Designing a minibinder against the lipoprotein LprC

The target was the mycobacterial lipoprotein LprC, and the starting design was a helical minibinder of 94 residues.

Target sequence: MTTDILAKTVGADPLDIQSTFVGAICRWQAANPAGLIDITRFWFEQGSLANERKVAEGLKYQIESRSIAGVQSIVMRPNDPNGSCGVASDAAGVVGWWVNPQAPGIDACAQAIKLMELTLSTNS

Starting design: NSKEEKVRFLKEIAKSAIRLAKDEESKKVAKKILKLLEKGFKPENYSEEVLERVIYILASTPPNDWRTIADVLKEAIAKSVEAQFKALEKLANQ

Computed backbone of the complex, before any changes:
């Protein structure tokens, strides 16, 4: 995932994106006209979708099963007024995206799903 | 030093949570986590995987939900193969 593709997906200027990559975790802080967005990608090669479902259940997130690019996935919705949303997919362990807006007005689930589609389709 | 880089990343996430949380209990929890990370936390006692799972949990949890992050950390640590993040678990139980 390049900074340019990520910026396009979340409606941000690529010059205003800060990125940090630490092991299995990638994080971006992006600026959208509606406000700042924190974006996190994780990939745990020894993880599982079942474990991610259990963690989300413990957090009492709303969980929806979905197929993304032909891969079994879940959508996770916390009770966040800013509309934070995460997606996890059963791919070589588990891969996931979180979009955490700092203000309301952004469809974070649509952005997280699109980021996952790009991730899974680019590697096919 | 990759563990030290992960601790620096954890500190940045906690600082962001303090700034962004509007819920006073969530802000209080975020301050306690930052204080632990700055004083007494020994990253060499934990595997890279455990540190990365804590980073994921803190980074993905909305700031106003940090009041419940204690339960999250208990669950994630208990299910980790190397659930050695005892200092955060201890804070989560207070």
């Amino acid at each position: 995932m390049t900074t340019d593709i990520l910026a396009k997906t979340v409606g941000a200027d690529p010059l205003d994106i800060q990125s940090t990559f630490v092991g299995a975790i990638c994080r971006w802080q992006a600026a959208n006209p509606a406000g700042l967005i924190d974006i996190t990608r994780f990939w745990f090669e020894q993880g599982s979708l079942a474990n991610e479902r259990k963690v989300a259940e413990g957090l009492k997130y709303q969980i929806e099963s979905r197929s993304i690019a032909g891969v079994q996935s879940i959508v996770m919705r916390p009770n966040d007024p800013n509309g934070s949303c995460g997606v996890a997919s059963d791919a070589a362990g588990v891969v996931g995206w979180w979009v955490n807006p700092q203000a309301p007005g952004i469809d974070a689930c649509a952005q997280a799903i699109k980021l996952m589609e790009l991730t899974l389709s680019t590697n096919s | 030093n990759s563990k030290e880089e992960k601790v620096r990343f954890l500190k940045e996430i906690a600082k962001s949570a303090i700034r962004l949380a509007k819920d006073e209990e969530s802000k209080k929890v975020a301050k306690k986590i930052l204080k632990l990370l700055e004083k007494g936390f020994k990253p060499e006692n934990y595997s890279e995987e455990v540190l990365e799972r804590v980073i994921y949990i803190l980074a993905s949890t909305p700031p106003n939900d940090w009041r419940t992050i204690a339960d999250v950390l208990k669950e994630a640590i208990a299910k980790s193969v190397e659930a050695q993040f005892k200092a955060l678990e201890k804070l989560a139980n207070q």

Nothing here was measured: all structures were computed, and each effect came from comparing predicted interfaces.

The starting design lay across a face of the target built mainly from strands. On the binder's first helix, K6 rested on target V22, F9 on target T20, V22 and R27, and L20 on target Q102. On its third helix, E52 lay against target G23 and A24 and hydrogen-bonded to the A24 backbone, while I55 covered target I25 and R53 met target F44. Binder Y56 sat on target F42 and F44 and hydrogen-bonded to the target's own E52. Binder S60 touched target W98, and its backbone bonded to target N100. Further along, binder P62 leaned on target loop residues P78 and D80, and binder V72 reached L59 on a target helix.

Each trial edited the working design, meaning the best binder found up to that point, and was compared with it. Edits always refer to binder residues.

Trial 1. The edit E52->Y replaced the glutamate that lay on target G23 and A24 and bonded to the A24 backbone. Edited this way, the binder was predicted to bind far less strongly. No reliable pose emerged, so there were no new contacts to read. A bulky ring may fit poorly so close to the target's main chain, and it cannot accept hydrogen bonds as a carboxylate does. The edit was dropped.

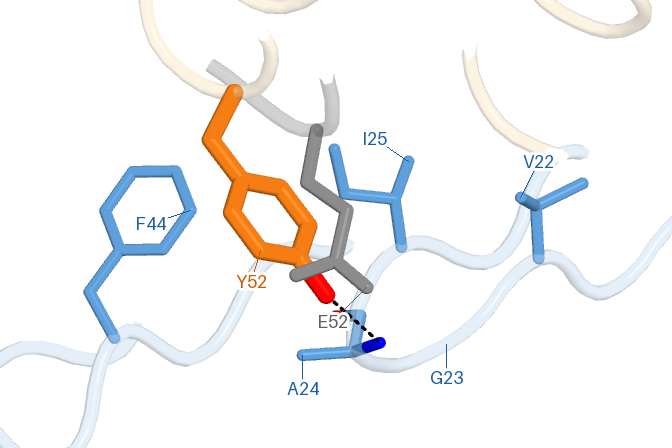
E52->Y near target G23, A24 and I25, with the old side chain gray, the new one orange and target residues blue. Here and below, any dashes link polar atoms that lie close in one sampled model; the text goes by what most predictions agree on, which may be fewer bonds.

Trial 2. This trial combined E5->K, E52->D and A59->K. Binder E5 had grazed target F21 and V22, binder E52 had held target G23 and A24, and binder A59 had grazed target T40 and N100. The set was a predicted loss for binding. K5 and D52 kept the old contacts. K59 formed a salt bridge with target D38 but also pressed against the positively charged target R27, and the binder lost its packing on target T20 and Q102. Repulsion may have outweighed the salt bridge, though no edit could be blamed alone. None was kept.

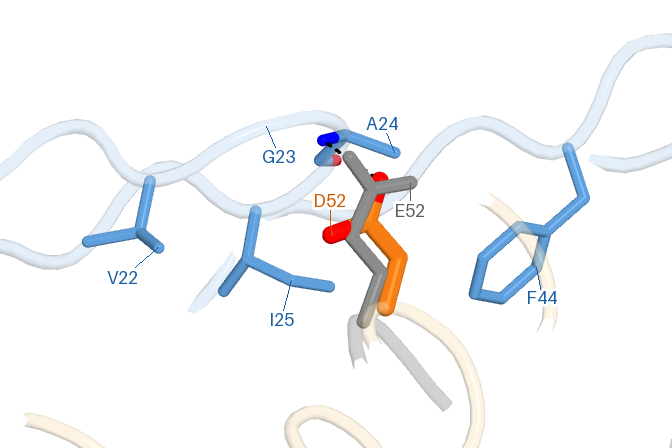
E52->D beside target G23, A24 and I25.

Trial 3. The edit P62->F changed the loop proline that leaned on target P78 and D80. In the prediction, it left the binder holding the target far less tightly, with no dependable pose. Proline is compact and restricts the backbone, so a phenylalanine could have both loosened the binder's loop and crowded the target's. The proline stayed.

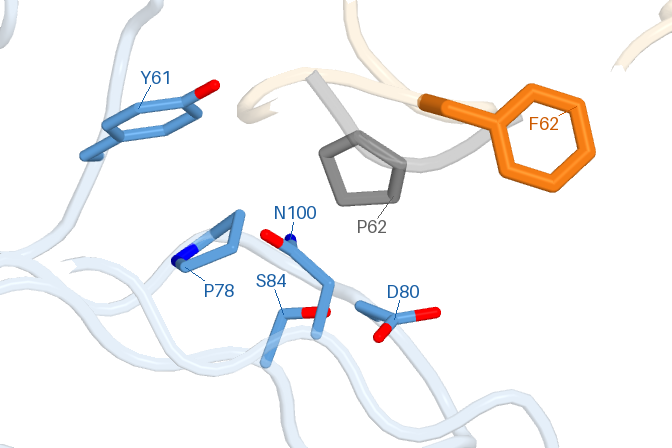
P62->F, overlaid on the earlier design's pose, with target Y61, P78 and D80.

Trial 4. The edit F9->L altered the first-helix residue that covered target T20, V22 and R27. This variant was predicted to be a stronger binder than the working design. L9 kept target T20 and R27 and gave up V22. Elsewhere, binder E52 gained packing on target I25, binder Y56 a hydrogen bond to target W98, and binder V72 contact with target V55. The smaller hydrophobic side chain probably let the neighboring helices settle more snugly. The edit entered the working design.

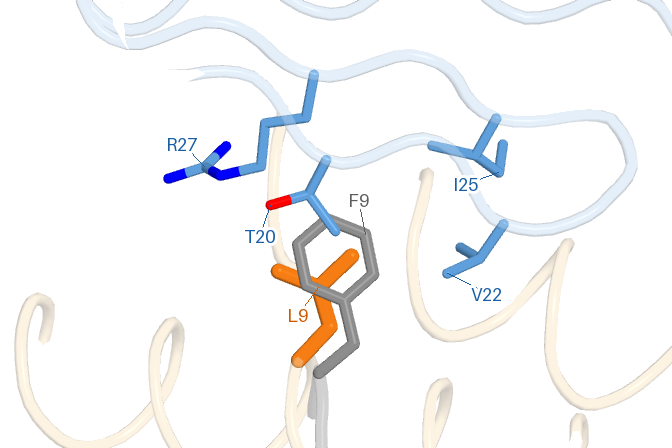
F9->L among target T20, V22, I25 and R27.

Trial 5. The edit R19->L replaced an arginine that only brushed target Q102. The result was likely a poorer binder than the working design, according to the prediction. L19 made no lasting contact with the target. Binder Y56 lost its hold on target W98, although the first helix gained packing on target V22. These distant changes did not clearly explain the loss, but a charged side chain may simply suit this peripheral spot better than a greasy one. R19 was retained.

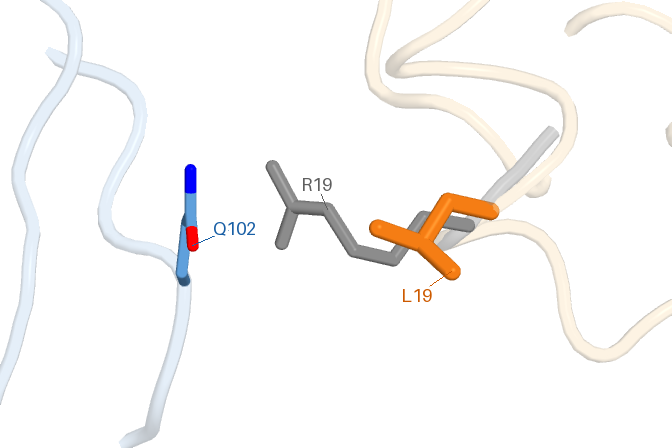
R19->L near target Q102.

Trial 6. The edits E52->W, I55->M and S60->W all fell on the third helix. The old residues had touched, respectively, target G23 through I25, target I25, and target W98 and N100. What they produced was much weaker predicted binding, and the binder could not be placed with confidence. Two tryptophans plausibly overfilled a face already close to the target, which would echo the tyrosine of trial 1, but the individual effects could not be separated. All three were discarded.

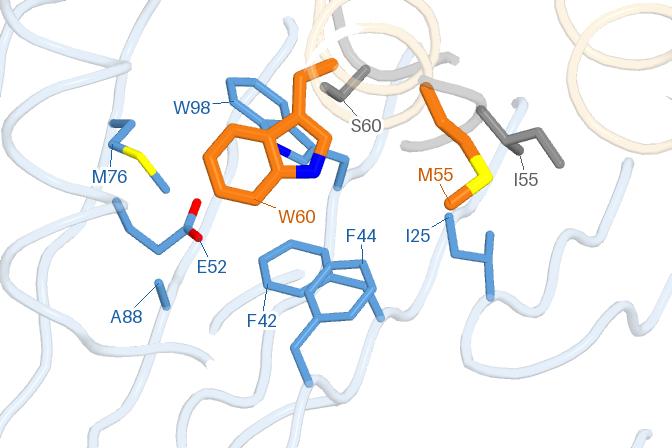
S60->W and I55->M, with target I25, F42, F44 and W98.

Trial 7. The edit A59->G removed a methyl group that lightly touched target R27, T40 and N100. With it, the binder was expected to bind about as strongly as before. The G59 backbone hydrogen-bonded to target R27, and binder I13 also packed against that arginine, while binder Y56 lost its bond to target W98. The gains may have been offset by that loss and by glycine's low preference for helices. The working design kept A59.

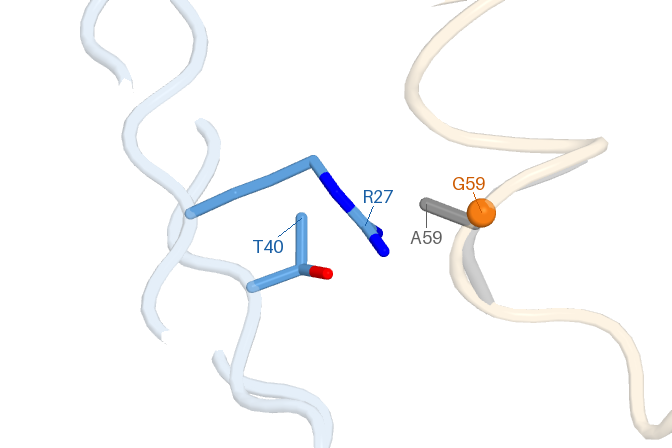
A59->G beside target R27 and T40.

Trial 8. This trial made L20->Y, I57->M and D65->E. Binder L20 had rested on target Q102, while I57 had skimmed target V55, and D65 target L59, Y61 and P78. Together the edits were a computed loss for binding. Y20 reached target L36 as well as Q102, but M57 had no stable contact and E65 only grazed target N79. Binder V72 came away from target V55 and G58, and binder Y56 lost its bond to target W98. Extra reach at one edge apparently failed to repay a looser fit along the target helix. The set was rejected.

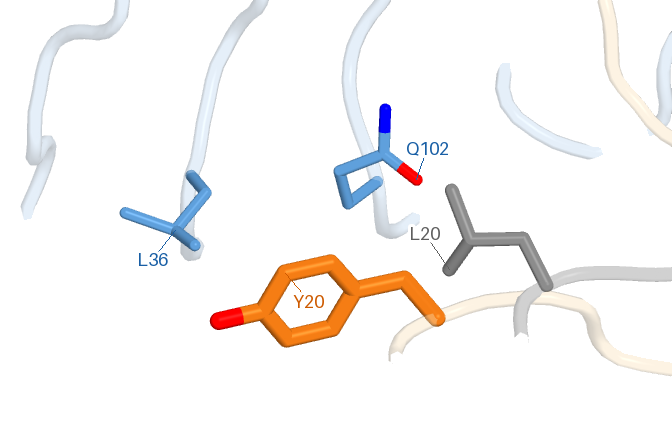
L20->Y with target L36 and Q102.

Trial 9. The edit S16->Q lengthened a first-helix serine that had only just reached target Q102. It probably left the binder gripping the target more tightly, as modelled. Q16 hydrogen-bonded to target R27, Q29 and D38, and binder K79 gained contact with target N51. Glutamine's amide both donates and accepts hydrogen bonds without carrying a charge, which likely suited a patch holding both an arginine and an aspartate. Serine had presumably been too short to reach them. The edit was carried forward.

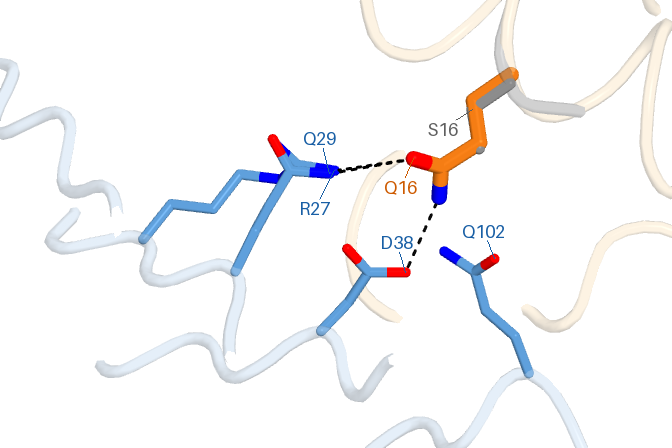
S16->Q with target R27, Q29, D38 and Q102.

Trial 10. The edits were L9->A, L20->Y and I57->E. Binder L9 had packed on target T20 and binder L20 on target Q102, while binder I57 had been in slight contact with target V55. This variant was predicted to be a far weaker binder. A9 left T20 and merely brushed target V22, Y20 traded Q102 for target L36, and E57 remained marginal. Binder Q16 also lost its bond to target Q29. Alanine may have been too small to support the first helix, although Y20 and E57 could have contributed. The working design was unchanged.

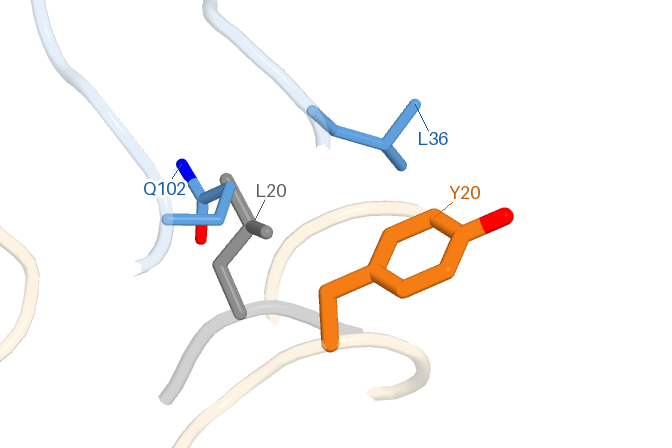
L20->Y with target L36 and Q102, the old binder superposed on the new pose.

Trial 11. The edit E52->D, now alone, shortened the side chain lying on target G23, A24 and I25. By prediction, the binder was likely on par with the working design. D52 let go of I25 but kept G23 and A24 and hydrogen-bonded to the A24 backbone. Either acidic residue therefore seemed to serve here. That pointed to the lysines as the trouble in trial 2, though the surrounding design had since changed. The glutamate remained.

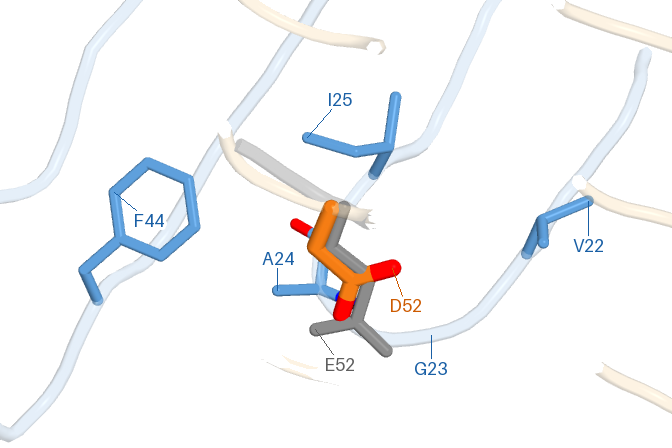
E52->D against target G23, A24 and I25.

Trial 12. The edit T61->E changed a loop threonine that lightly touched target L59 and Y61. It produced far weaker predicted binding, with no trustworthy pose. Such faint original contacts did not explain so large an effect. The longer, charged side chain may have been forced against those largely nonpolar target residues, or it may have disturbed the turn leading into binder P62. The edit was not adopted.

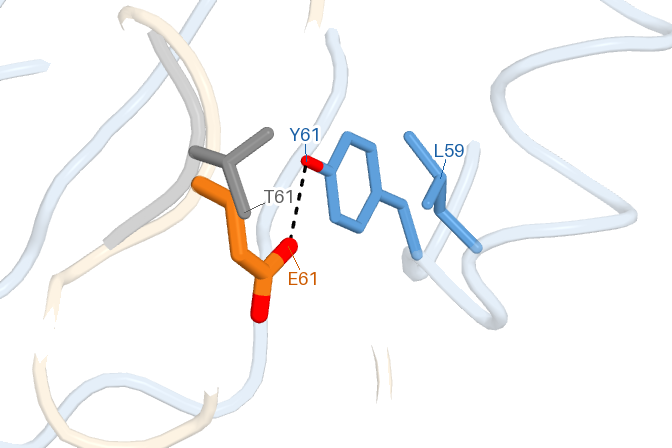
T61->E near target L59 and Y61.

Trial 13. The edit E52->R reversed the charge of the binder residue resting on target G23, A24 and I25. So edited, the binder was predicted to bind much less strongly. R52 left G23 and A24, lying instead on target I25 and F44 and bonding to the backbone of target W43. Binder L9 also lost target T20. The arginine had found new partners, but they apparently could not replace a short acidic group seated against G23 and A24. Binder E52 stayed.

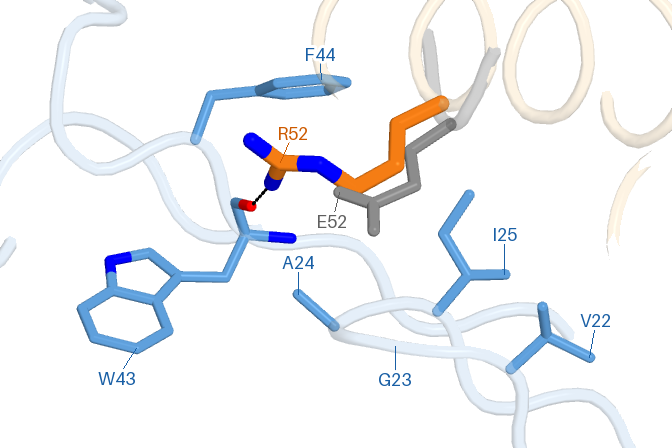
E52->R among target G23, A24, I25, W43 and F44.

Trial 14. The edit I13->Q replaced a first-helix isoleucine that packed against target R27. It was a loss for predicted binding. Q13 hardly touched the arginine, binder L9 slipped from target T20, and binder Q16 lost its bond to target Q29. An arginine has a hydrocarbon stem as well as a charged tip, and isoleucine probably offered it a better packing surface while steadying the neighboring contacts. The edit was set aside.

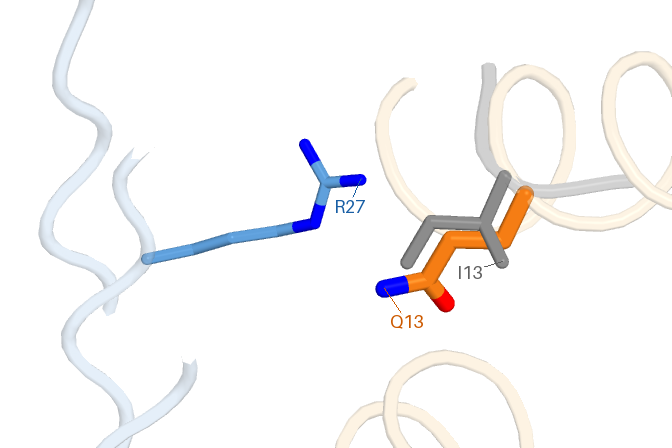
I13->Q beside target R27.

Trial 15. This trial joined R53->E, Y56->T and A59->V. Binder R53 had packed on target F44 and formed a salt bridge with target E52. Binder Y56 had lain among target F42, F44, E52 and W98, hydrogen-bonding to that same glutamate, and binder A59 had grazed target R27, T40 and N100. The edits left the binder far less tightly bound in the prediction. The pose shifted, E53 and T56 made only glancing contacts, and V59 packed on target T40. Losing the aromatic ring and replacing an attractive charge with a repulsive one were both plausible causes, but neither was tested alone. None was retained.

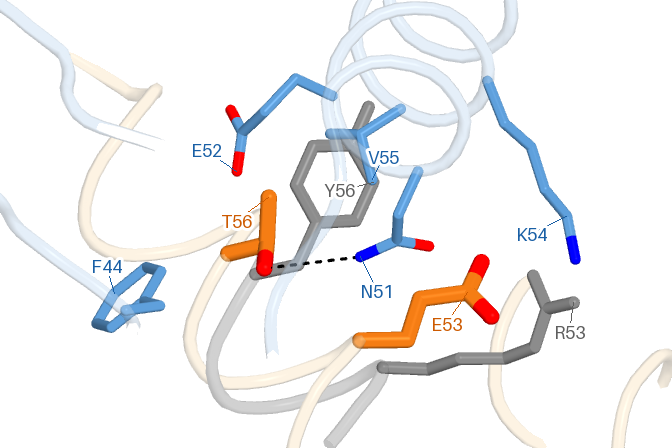
Y56->T and R53->E near target F44, E52 and V55, the old binder superposed on the new pose.

Trial 16. The edit I55->L exchanged the residue covering target I25 for its isomer. The variant was predicted to be about as effective a binder as the working design. L55 still packed on I25, while a distant contact between binder K79 and target N51 disappeared. This spot seemed to accept a hydrophobic side chain of this size with either branching. The working design kept I55.

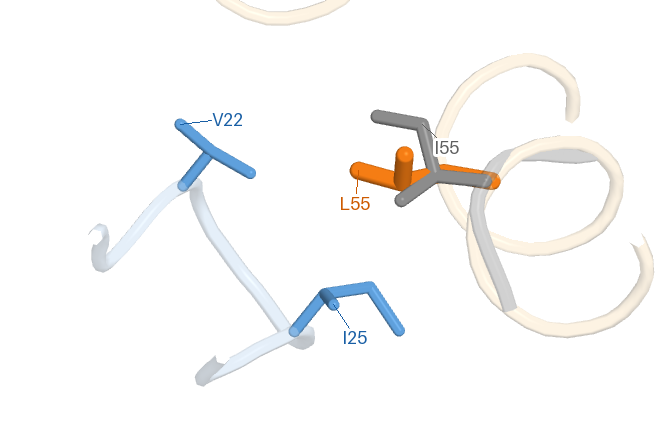
I55->L with target V22 and I25.

Trial 17. The edits were S60->T, T68->V and Q94->N. Binder S60 had touched target W98 and bonded through its backbone to target N100, binder T68 had skimmed target L59, and the terminal Q94 had made no regular contact. The prediction made this a likely better binder than the working design. T60 kept the serine's contacts and added packing on target T40. V68 packed on target L59, and N94 brushed target N51, K54 and V55. An added methyl at 60 and a methyl in place of a hydroxyl at 68 could each have improved the nonpolar fit, so the credit belonged to the set. All three were carried forward.

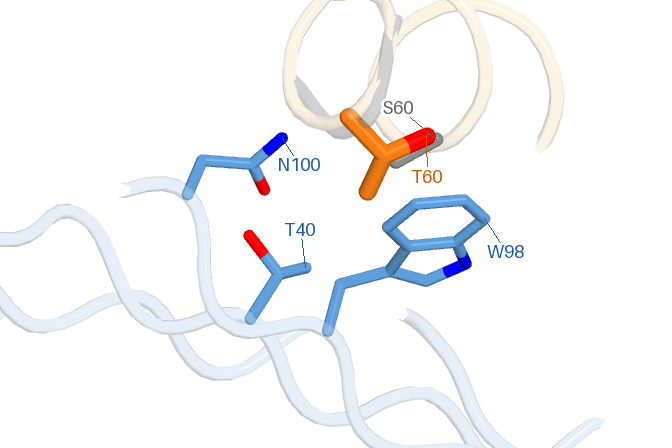
S60->T with target T40, W98 and N100.

Trial 18. The edit D65->Q changed a loop aspartate in light contact with target P78, N79 and D80. It produced essentially unaltered predicted binding. Q65 hydrogen-bonded to the backbone of target N79, while binder Q16 lost its bond to target R27. The gain at the rim may simply have balanced the loss elsewhere. D65 was left in place.

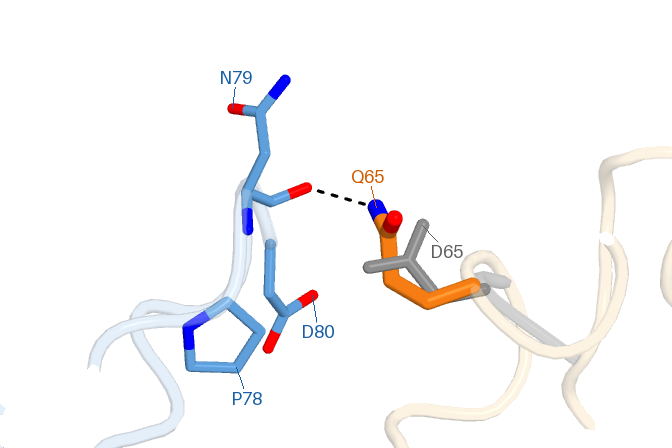
D65->Q beside target P78, N79 and D80.

Trial 19. This trial made E5->M, E52->M and I57->L. Binder E5 had grazed target V22, binder E52 had lain on target G23, A24 and I25, and binder I57 had grazed target V55 and L59. With these edits, the binder was expected to bind far less strongly. M5 had no persistent contact, and L57 changed little. M52 kept the glutamate's packing and added target V22, but binder L9 lost target T20. Since methionine resembles glutamate in size, the missing carboxylate was a likely cause, though the other edits could not be cleared. The set was dropped.

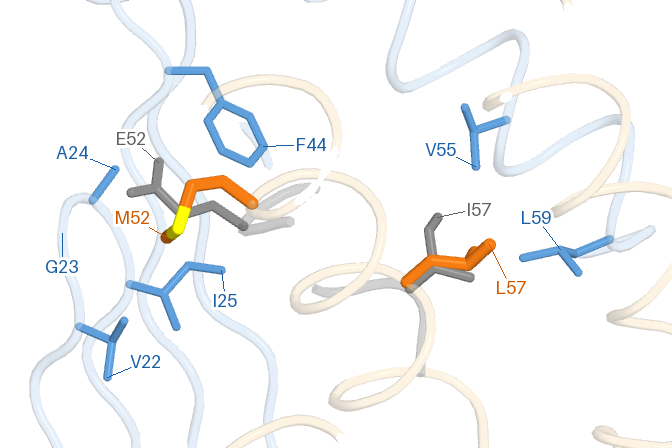
E52->M and I57->L, with target G23, A24, I25, V55 and L59.

The best design overall was the one from trial 17, carrying F9->L, S16->Q, S60->T, T68->V and Q94->N. It had a confidently modelled interface and was predicted to bind far better than the starting design.

Final design: NSKEEKVRLLKEIAKQAIRLAKDEESKKVAKKILKLLEKGFKPENYSEEVLERVIYILATTPPNDWRVIADVLKEAIAKSVEAQFKALEKLANN

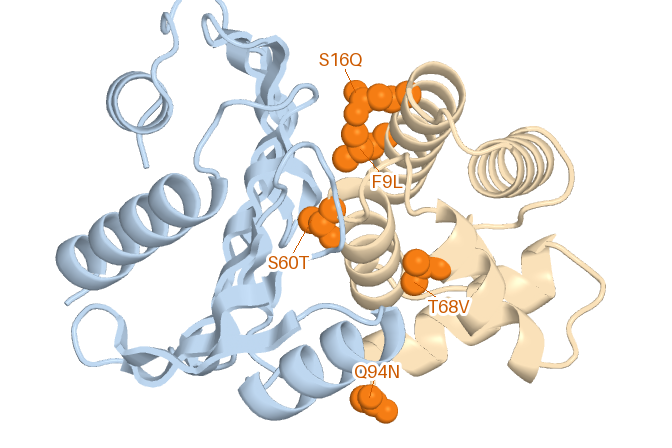
The whole final complex, with the target pale blue, the binder pale orange and the side chains that differ from the start as orange spheres.

On the binder's first helix, the predictions favored a medium-sized hydrophobic residue at 9 over target T20, with leucine preferred to phenylalanine. They also favored isoleucine over glutamine at 13 against target R27, and a glutamine at 16 to bond with target R27, Q29 and D38. The best design retained K6 on target V22, L20 on target Q102 and the arginine at 19.

On the third helix, they favored glutamate or aspartate at 52 against target G23 and A24, and isoleucine or leucine at 55 on target I25. Binder R53 and Y56 appeared to form a central anchor on target F44 and E52, though they were only ever changed together. Small residues suited 59 and 60. Beyond that helix, the predictions favored keeping T61 and P62, and the best design set binder V68 and L91 against target L59, with V68 and T60 supported only as part of a set.

They argued against an aromatic, positive or, less certainly, nonpolar residue at 52, against glutamate at 61 and phenylalanine at 62, and tentatively against lysine at 59 beside target R27. Throughout, the predictions favored modest edits that added a well-matched contact while preserving the existing ones.